Researcher: The target is a prophage protein, or possibly one domain of it: MSKSNLIAFRLPVELQALFNEAVSASGGDKSSWIISAIKEKLNRPESNPDVRMLSLVERLESAAASLIAGKADIPPHAYNEPAIIAVVNQVLSEGIDNGRIIAERINEAGYQTKAGKAWDKDIYSAWKRHKDIAGNLIS

The starting antibody Fv, numbered sequentially along each chain, is: VH: EVQLVESGGGVVQPGRSLRLSCAASEFTFSSYKMHWVRQAPGKGLEWVALIWPNGNFIYYADSVKGRFTISRDNSKNTLYLQMNSLRAEDTAVYYCARYDDSKEDGRDGLDVWGQGTTVTVSS VL: EIVMTQSPAFMSATPGDKVNISCKASQDIFEDVNWYQQKPGEAAIFIIQEASKLVPGISPRFSGSGYGTDFTLTINNIESEDAAYYFCLQELTLPSTFGGGTKVEIK

Folding the sequences together gives this model.
């Protein structure tokens, strides 16, 4: 399967309640709502799409489907060892071997430690030294 | 005391190969990421390569990629640098260095360096 | 790749002086810069971690500061034994990159 773009942003505090109400009223989830809004904006006359925009829409639909499946099966911030390994291996494949950046990328992907805490470089360093973890990184 | 000792340097013609060794002692070598760093005569330091404790991740500087191979033998506490297709610009003192990220006080860095071995590439 | 620009390249100091060495990164590296000392003919020594943390066993005459792109190594009350080559290193992104170095001589 082709890899879709992950797009993340922080929703301003003043919009959080309105957004949650809109998603609830739609009967869908957050990702579905956002994708519908993107499609609606792209169809406006001033959004004059070209060939590249149509390709972008397809990639956003793939990313939304992935988010929906992942969010439905795994609560946000829960420890998920295979997923965390996949995040780390992706960061390493980008040529990044820095504990601060890797820990931040795990946090941005929404995963917590087994203790329910955010990741930092020291937690990452200790975690990767476990033999079951080390054997699965970049393998 | 913790030590790293490089060997295998020498004078060679361009296009030839050398293999450098770095013997580690007085620490658990298999627990540490290892680096090679070089310093050309009268120049600053240039980072060359790293290898993870288990060998599963390796990264090279662009200037050596495809010509140099970093490796380790944890049973012999030894780090290696195989240098093929040597060029005049590879002339340098080559250092091995240990990266420590296991400390409880959070002090991560290249904390132990060897004394270096000299490689001279000339016609 | 991240370029580390060090200045000055060379300085001469008198015992007792306060010396500042600058290292500037081409992009934000937070506090993720380490400082090293290399005396002639010797292996490098790790002196400052993450911009400001003194390595155990290193003289408290050494200190470091900075965040983001601009970093400074400071040597207070400089002594003749401090004559050395000093350089910064970033390891935020690969390839890791060193500053060009500063040679400090003591009169």
């Amino acid at each position: 399967m082709s890899k879709s773009n992950l797009i993340a942003f922080r929703l301003p505090v003043e919009l959080q309640a309105l957004f949650n109400e809109a998603v609830s009223a739609s009967g869908g989830d957050k990702s579905s709502w956002i994708i519908s809004a993107i499609k609606e904006k792209l169809n406006r006359p001033e959004s004059n799409p070209d060939v590249r925009m149509l390709s972008l829409v397809e990639r956003l639909e793939s990313a939304a489907a992935s988010l929906i499946a992942g969010k439905a099966d795994i609560p946000p911030h829960a420890y998920n060892e295979p997923a965390i390994i996949a995040v780390v291996n992706q960061v390493l494949s980008e040529g990044i071997d820095n504990g601060r950046i890797i820990a931040e990328r795990i946090n941005e992907a929404g995963y917590q430690t087994k203790a329910g805490k955010a990741w930092d470089k020291d937690i990452y360093s200790a975690w990767k030294r476990h033999k079951d973890i080390a054997g699965n990184l970049i393998s | 005391e913790v030590q790293l000792v490089e060997s295998g340097g020498g004078v060679v013609q361009p296009g030839r190969s050398l293999r450098l060794s770095c013997a580690a002692s007085e620490f658990t070598f298999s627990s540490y990421k290892m680096h090679w760093v070089r310093q050309a005569p009268g120049k600053g330091l240039e980072w060359v390569a790293l290898i993870w404790p288990n060998g599963n991740f390796i990264y090279y500087a662009d200037s050596v990629k495809g010509r140099f191979t970093i490796s380790r033998d944890n049973s012999k506490n030894t780090l290696y640098l195989q240098m093929n297709s040597l060029r005049a610009e590879d002339t340098a003192v080559y250092y091995c260095a240990r990266y420590d990220d296991s400390k409880e006080d959070g002090r991560d860095g290249l904390d132990v360096w060897g004394q270096g071995t000299t490689v001279t590439v000339s016609s | 790749e991240i370029v580390m620009t060090q200045s000055p390249a060379f300085m001469s100091a008198t015992p007792g002086d306060k010396v500042n060495i600058s290292c500037k990164a081409s992009q934000d590296i937070f506090e993720d810069v380490n400082w090293y000392q290399q005396k002639p003919g010797e292996a490098a020594i790790f002196i400052i971690q993450e911009a400001s943390k003194l390595v155990p066993g290193i003289s408290p005459r050494f200190s470091g500061s900075g965040y983001g792109t601009d970093f400074t190594l400071t040597i207070n009350n400089i002594e003749s034994e401090d004559a050395a080559y000093y350089f910064c290193l970033q390891e935020l992104t690969l390839p890791s990159t060193f500053g060009g170095g500063t040679k400090v001589e003591i009169k």

Modeller: None of these binders has been made or tested, and all the structures and binding effects are predictions.

Researcher: What does light-chain F30Q, in CDR-L1, do?

Modeller: Predicted binding is stronger. F30 lies against target R100, whereas glutamine hydrogen-bonds to it, which may suit the arginine's polar tip better. Light-chain E50 also moves its salt bridge from target K121 to R100, and heavy-chain S31 takes over from heavy-chain D101 in making a backbone hydrogen bond to target R129. F30Q enters the baseline, the best design so far.

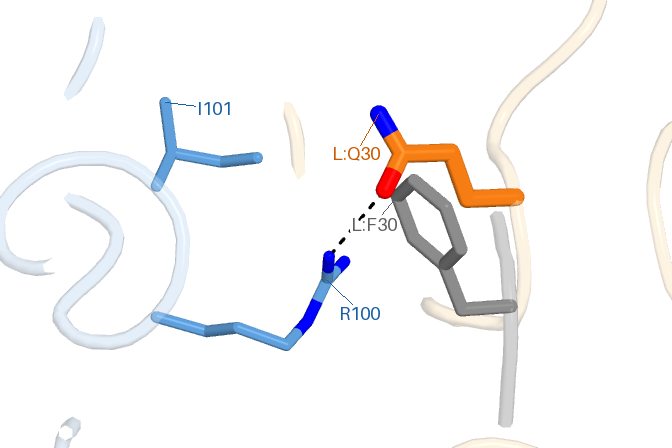
Light-chain F30Q beside target R100 and I101, with the old side chain gray, the new one orange and target residues blue. In every panel, a dashed line is a polar contact in that particular model; the text counts only contacts that most of the models share.

Researcher: And heavy-chain W52Y, in CDR-H2?

Modeller: The variant is far less likely to bind, by the model. W52 rests against target L92, D97, K128 and L137 and hydrogen-bonds to D97. The smaller ring may fill that space less well, but no reliable pose emerges to show it. W52 stays.

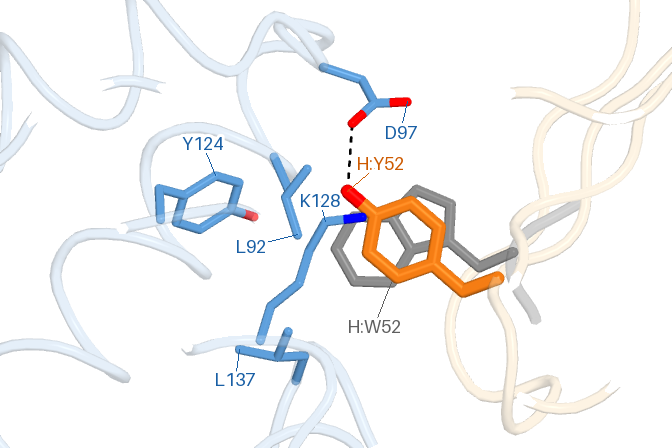
Heavy-chain W52Y with target L92, D97, Y124, K128 and L137.

Researcher: What about light-chain L92V, in CDR-L3?

Modeller: It is predicted to bind better. Leucine presses on target I101, while the shorter valine only brushes target I96, N98, R100 and I101. Light-chain Q30 now leans on target R100, and light-chain E50 returns from R100 to K121. Less bulk may let these neighbours settle, though the contacts do not clearly explain the gain. V92 joins the baseline.

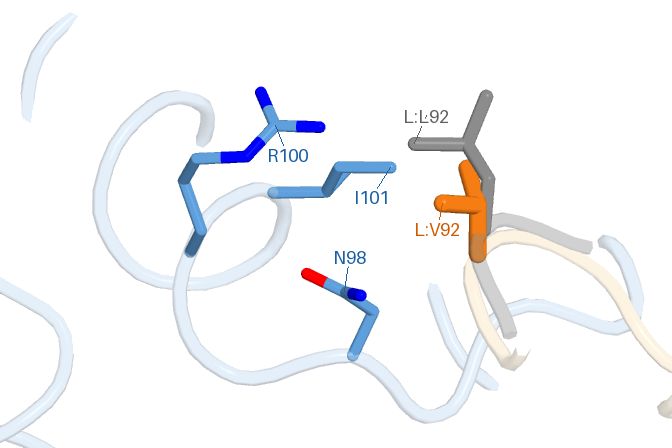
Light-chain L92V with target N98, R100 and I101.

Researcher: How does heavy-chain F57Y, in CDR-H2, fare?

Modeller: Predicted binding is about the same. Phenylalanine sits against target L92 and D97. Tyrosine keeps the L92 contact and hydrogen-bonds to that residue's backbone, but no longer packs against D97, perhaps an even trade. The baseline keeps F57.

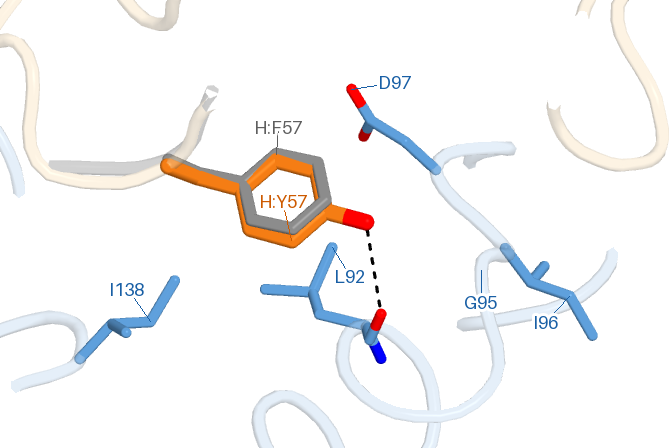
Heavy-chain F57Y with target L92, G95, I96, D97 and I138.

Researcher: Suppose the replacement is heavy-chain L50R, also in CDR-H2.

Modeller: That is predicted to bind far worse. Leucine grazes target D97, and arginine both packs against it and forms a salt bridge. However, light-chain E91 loses its backbone hydrogen bond to target N98, and heavy-chain K33 ends up near target K128, a like charge. The long cation probably disturbs more than its bridge repays, so L50 remains.

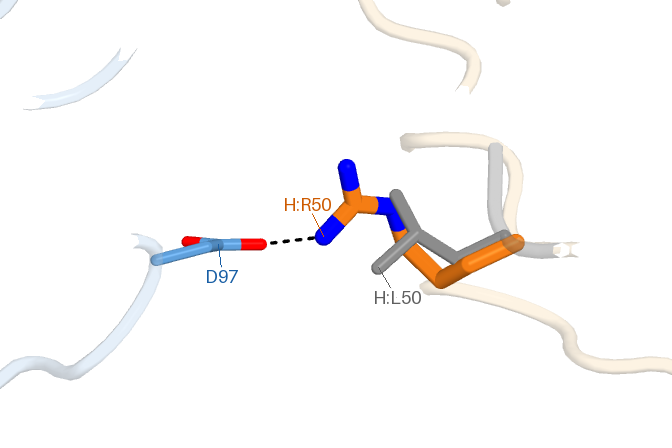
Heavy-chain L50R with target D97.

Researcher: What happens with heavy-chain S31H, in CDR-H1?

Modeller: By the model, it is about as likely to bind. The backbone hydrogen bond from S31 to target R129 disappears, and histidine finds no lasting partner. That bond seems to matter little, and the baseline is unchanged.

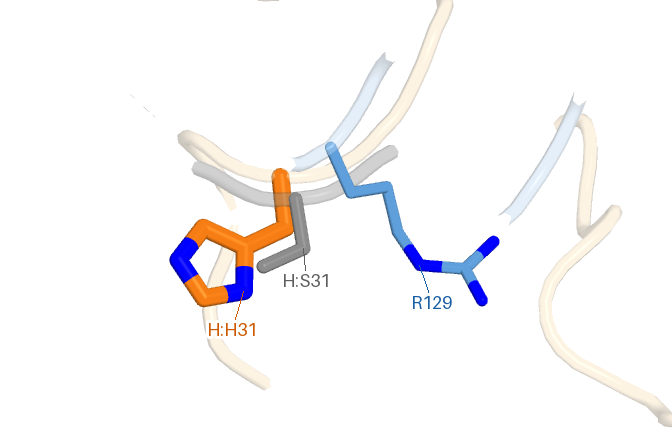
Heavy-chain S31H with target R129.

Researcher: And the charge reversal heavy-chain D105K, in CDR-H3?

Modeller: Predicted binding hardly moves. Neither side chain holds a steady contact with the target, which probably explains the tolerance. Neighbouring heavy-chain G106 loses its backbone hydrogen bond to target K121 without evident cost. D105 stays.

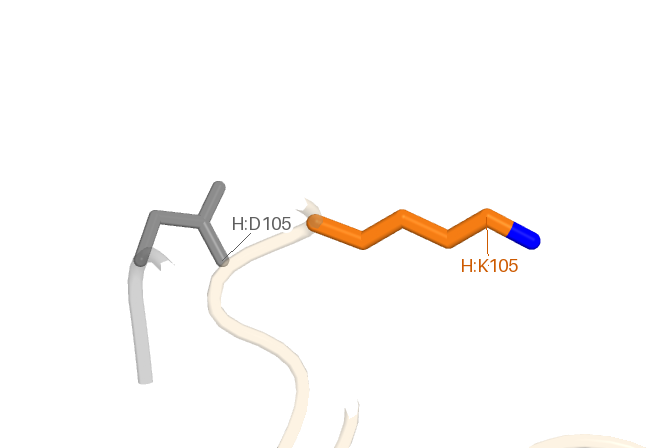
Heavy-chain D105K, with the old binder laid onto the new pose and no target residue close enough to draw.

Researcher: What does heavy-chain K33Y, in CDR-H1, do?

Modeller: Predicted binding is much weaker. Lysine forms a salt bridge with target D97. Tyrosine instead lies against target K128 and hydrogen-bonds to it, and the pose shifts. Taking away D97's charged partner without supplying another is a plausible cause. The replacement is dropped.

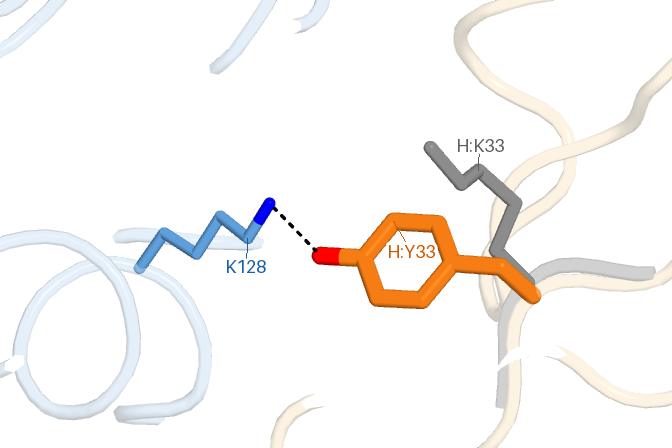
Heavy-chain K33Y with target K128, the old binder laid onto the new pose.

Researcher: How about light-chain D32N, in CDR-L1?

Modeller: It is less likely to bind, by the model. Aspartate hydrogen-bonds to target N98 and forms a salt bridge with target R100, while neutral asparagine scarcely reaches either. Light-chain E31 picks up a bridge to R100, but light-chain Q30 stops packing there and light-chain E50 loses target K121. Asparagine seems to give up the polar contacts while offering nothing in their place. D32 is kept.

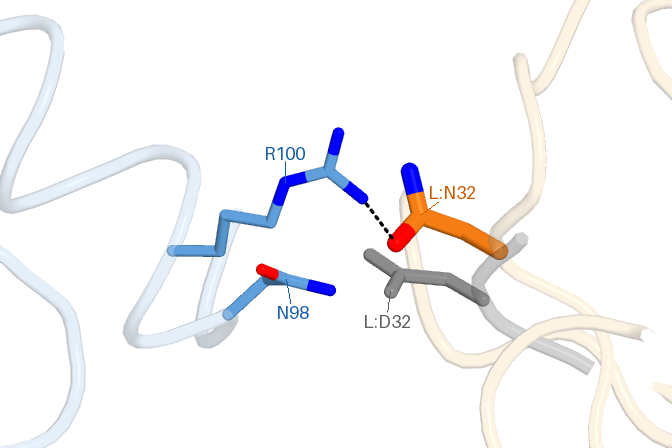
Light-chain D32N with target N98 and R100.

Researcher: What about heavy-chain F57W?

Modeller: It is predicted to bind about equally well. Tryptophan keeps phenylalanine's contacts with target L92 and D97 and also reaches target I138. With tyrosine neutral too, any of these aromatic rings appears sufficient. The baseline stands.

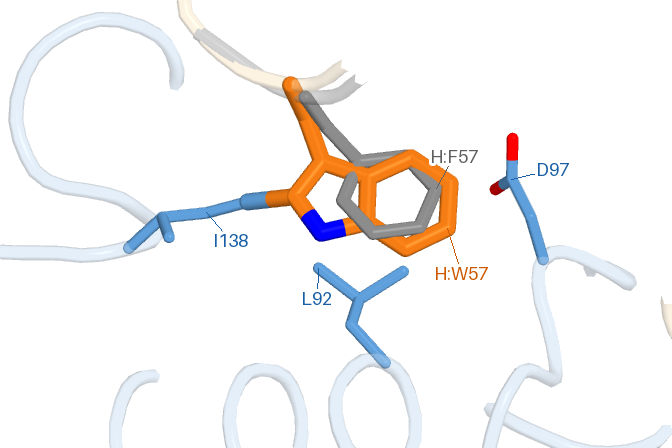
Heavy-chain F57W with target L92, D97 and I138, the old binder laid onto the new pose.

Researcher: This trial combines heavy-chain W52Y, D101E and E104K with light-chain E91V. What is the result?

Modeller: Predicted binding is weaker. In CDR-H3, heavy-chain D101 packs against and hydrogen-bonds to target S125 and has a salt bridge to R129; the longer glutamate trades these for a bridge to target K128. Heavy-chain position 104 has no steady contact either way, and light-chain V91 preserves the backbone bond to target N98. Heavy-chain Y52 keeps tryptophan's contacts with target L92, D97 and L137 here, so its effect seems to depend on its surroundings. The loss cannot be pinned on one replacement, and none is kept.

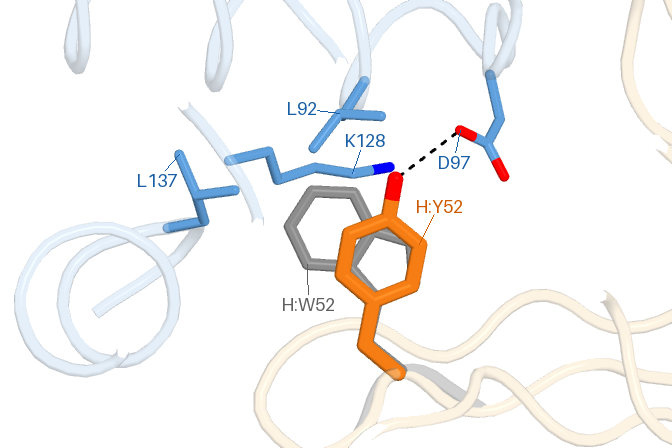
Heavy-chain W52Y with target L92, D97, K128 and L137, the old binder laid onto the new pose.

Researcher: And heavy-chain L50M, F57S and Y59H together with light-chain V92Q?

Modeller: The model makes this variant much less likely to bind. It has no trustworthy pose, so only the old contacts are known. Heavy-chain F57 covers target L92 and D97, while the other three residues lightly touch the target between G95 and I101. Serine removes an aromatic surface, which could matter, but the trial does not isolate it. All four are discarded.

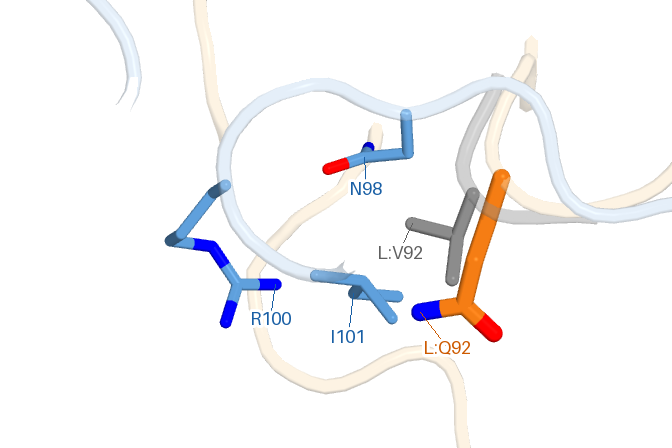
Light-chain V92Q with target N98, R100 and I101.

Researcher: What does light-chain L94T, in CDR-L3, do?

Modeller: It is predicted to bind much worse. Both residues make a backbone-to-backbone hydrogen bond with target G95. Threonine replaces leucine's packing on G95 with another hydrogen bond to its backbone, and heavy-chain Y59 gains one to the backbone of target L92. Nonpolar cover over this glycine may be worth more than polar bonds that water could also provide. L94 remains.

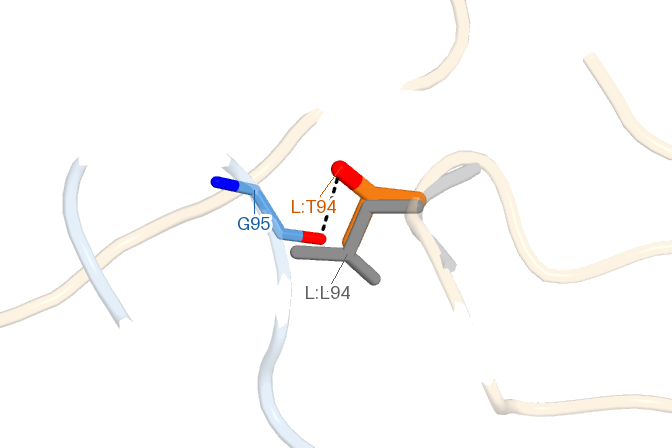
Light-chain L94T with target G95, the old binder laid onto the new pose.

Researcher: How do heavy-chain F57Y, D101Y and S102T fare with light-chain D32S?

Modeller: Predicted binding is far weaker, and the complex is too uncertain to read new contacts from. F57Y is neutral alone, and heavy-chain S102 only skims target R129. Suspicion falls on losing both aspartates, since heavy-chain D101 pairs with target R129 and light-chain D32 with target R100, but their effects cannot be separated. The baseline holds.

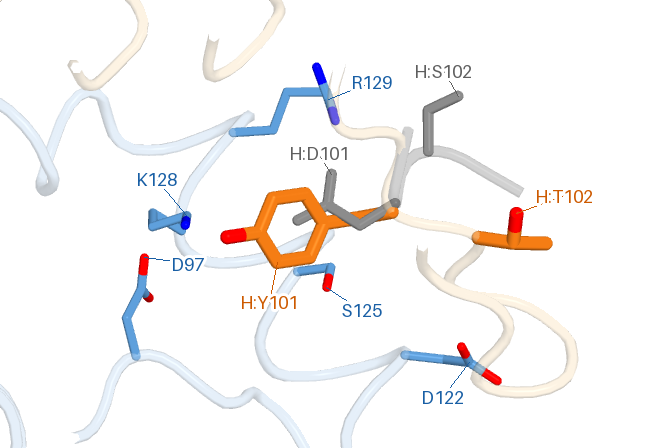
Heavy-chain D101Y and S102T with target D97, D122, S125, K128 and R129, the variant laid onto the earlier design's pose.

Researcher: What about heavy-chain S31E, W52F and E104T with light-chain E50Y?

Modeller: This combination is far less likely to bind, by the model. Heavy-chain F52 still meets target L92 and D97, but loses L137 and cannot hydrogen-bond to D97. In CDR-L2, light-chain Y50 merely rests on target K121, where glutamate forms a salt bridge. Heavy-chain E31 loses the backbone bond to target R129, and position 104 again has no steady partner. W52F and E50Y are plausible but unproven causes, and nothing carries forward.

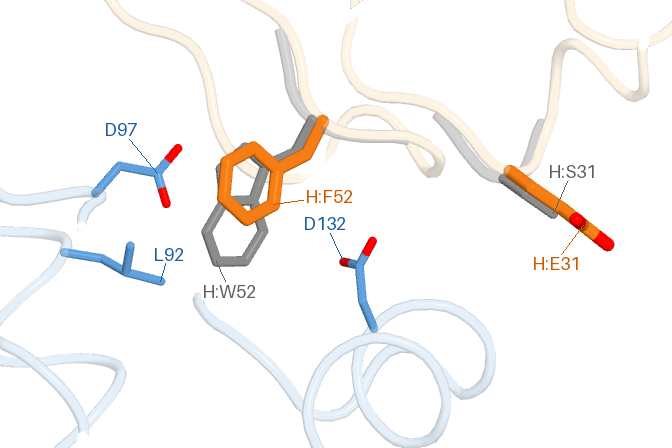
Heavy-chain W52F and S31E with target L92, D97 and D132, the old binder laid onto the new pose.

Researcher: And light-chain T93A, in CDR-L3?

Modeller: Predicted binding is essentially unchanged. Threonine brushes target G95 and I96, and alanine only G95, so this side chain probably contributes little. The baseline retains T93.

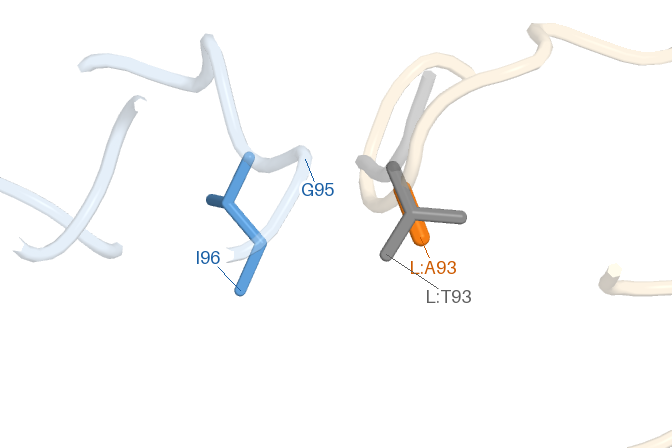
Light-chain T93A with target G95 and I96.

Researcher: What happens with heavy-chain K33E and N54H plus light-chain D32Y and S96R?

Modeller: The variant is predicted to bind better. The pose shifts, and heavy-chain E33 forms a salt bridge with target K128, though it sits near the like-charged D97. Light-chain R96 in CDR-L3, where serine has no steady contact, takes over the bridge to target D97, packs against it and hydrogen-bonds to its backbone. That handover may be why losing heavy-chain K33 is tolerated here, unlike in K33Y.

Heavy-chain H54, in CDR-H2, exchanges a hydrogen bond to the backbone of target A134 for one to the backbone of R129, and leans on K131. Light-chain Y32 replaces aspartate's polar contacts with packing across target N98, R100 and I101, which asparagine does not offer. Heavy-chain W52 lets go of target D97, while heavy-chain P53 gains packing on R129. No single replacement can take the credit, and all four enter the baseline.

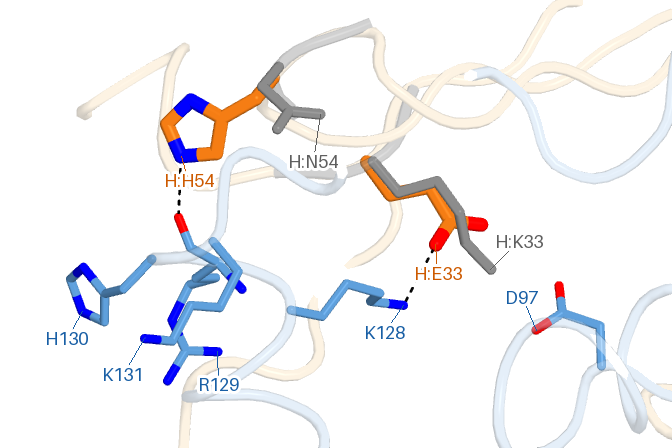
Heavy-chain N54H and K33E with target D97, K128, R129, H130 and K131, the old binder laid onto the new pose.

Researcher: Which design is best overall?

Modeller: This baseline, carrying heavy-chain K33E and N54H and light-chain F30Q, D32Y, L92V and S96R. It is predicted to bind far better than the start, with a confidently modelled interface: VH: EVQLVESGGGVVQPGRSLRLSCAASEFTFSSYEMHWVRQAPGKGLEWVALIWPHGNFIYYADSVKGRFTISRDNSKNTLYLQMNSLRAEDTAVYYCARYDDSKEDGRDGLDVWGQGTTVTVSS VL: EIVMTQSPAFMSATPGDKVNISCKASQDIQEYVNWYQQKPGEAAIFIIQEASKLVPGISPRFSGSGYGTDFTLTINNIESEDAAYYFCLQEVTLPRTFGGGTKVEIK

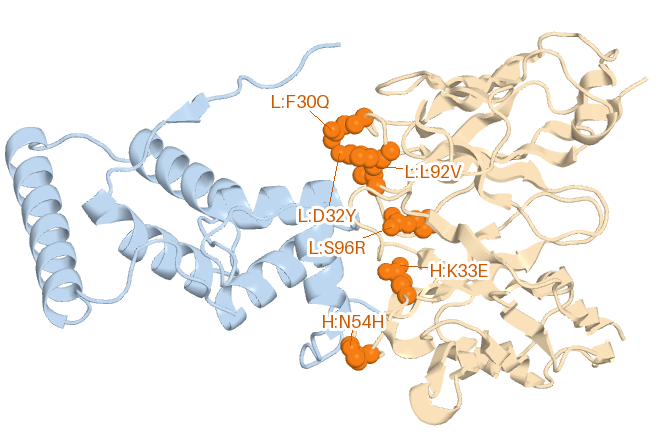
The whole final complex, target pale blue and binder pale orange, with side chains that differ from the start as orange spheres.

Researcher: What does this target want from a binder?

Modeller: The predictions favor a positive partner for D97 in the target's loop, supplied by light-chain R96, and acids facing its basic helical residues. Heavy-chain E33 meets target K128, heavy-chain D101 meets K128 and R129, heavy-chain D108 meets K121, and light-chain E50 meets R100.

They also favor aromatic cover on target L92 from heavy-chain W52 and F57, with freedom among rings at 57. The best design lays light-chain Y32 across target N98, R100 and I101, while light-chain positions 91, 92 and 94 hold target G95, D97 and N98 through backbone hydrogen bonds. Glutamine suits light-chain 30, compact valine suits 92, and leucine suits 94.

The predictions argue against shrinking heavy-chain W52, putting arginine at heavy-chain 50, using threonine at light-chain 94, or removing a salt bridge to target D97 or R100 without adequate compensation. An added hydrogen bond or salt bridge does not by itself make predicted binding stronger.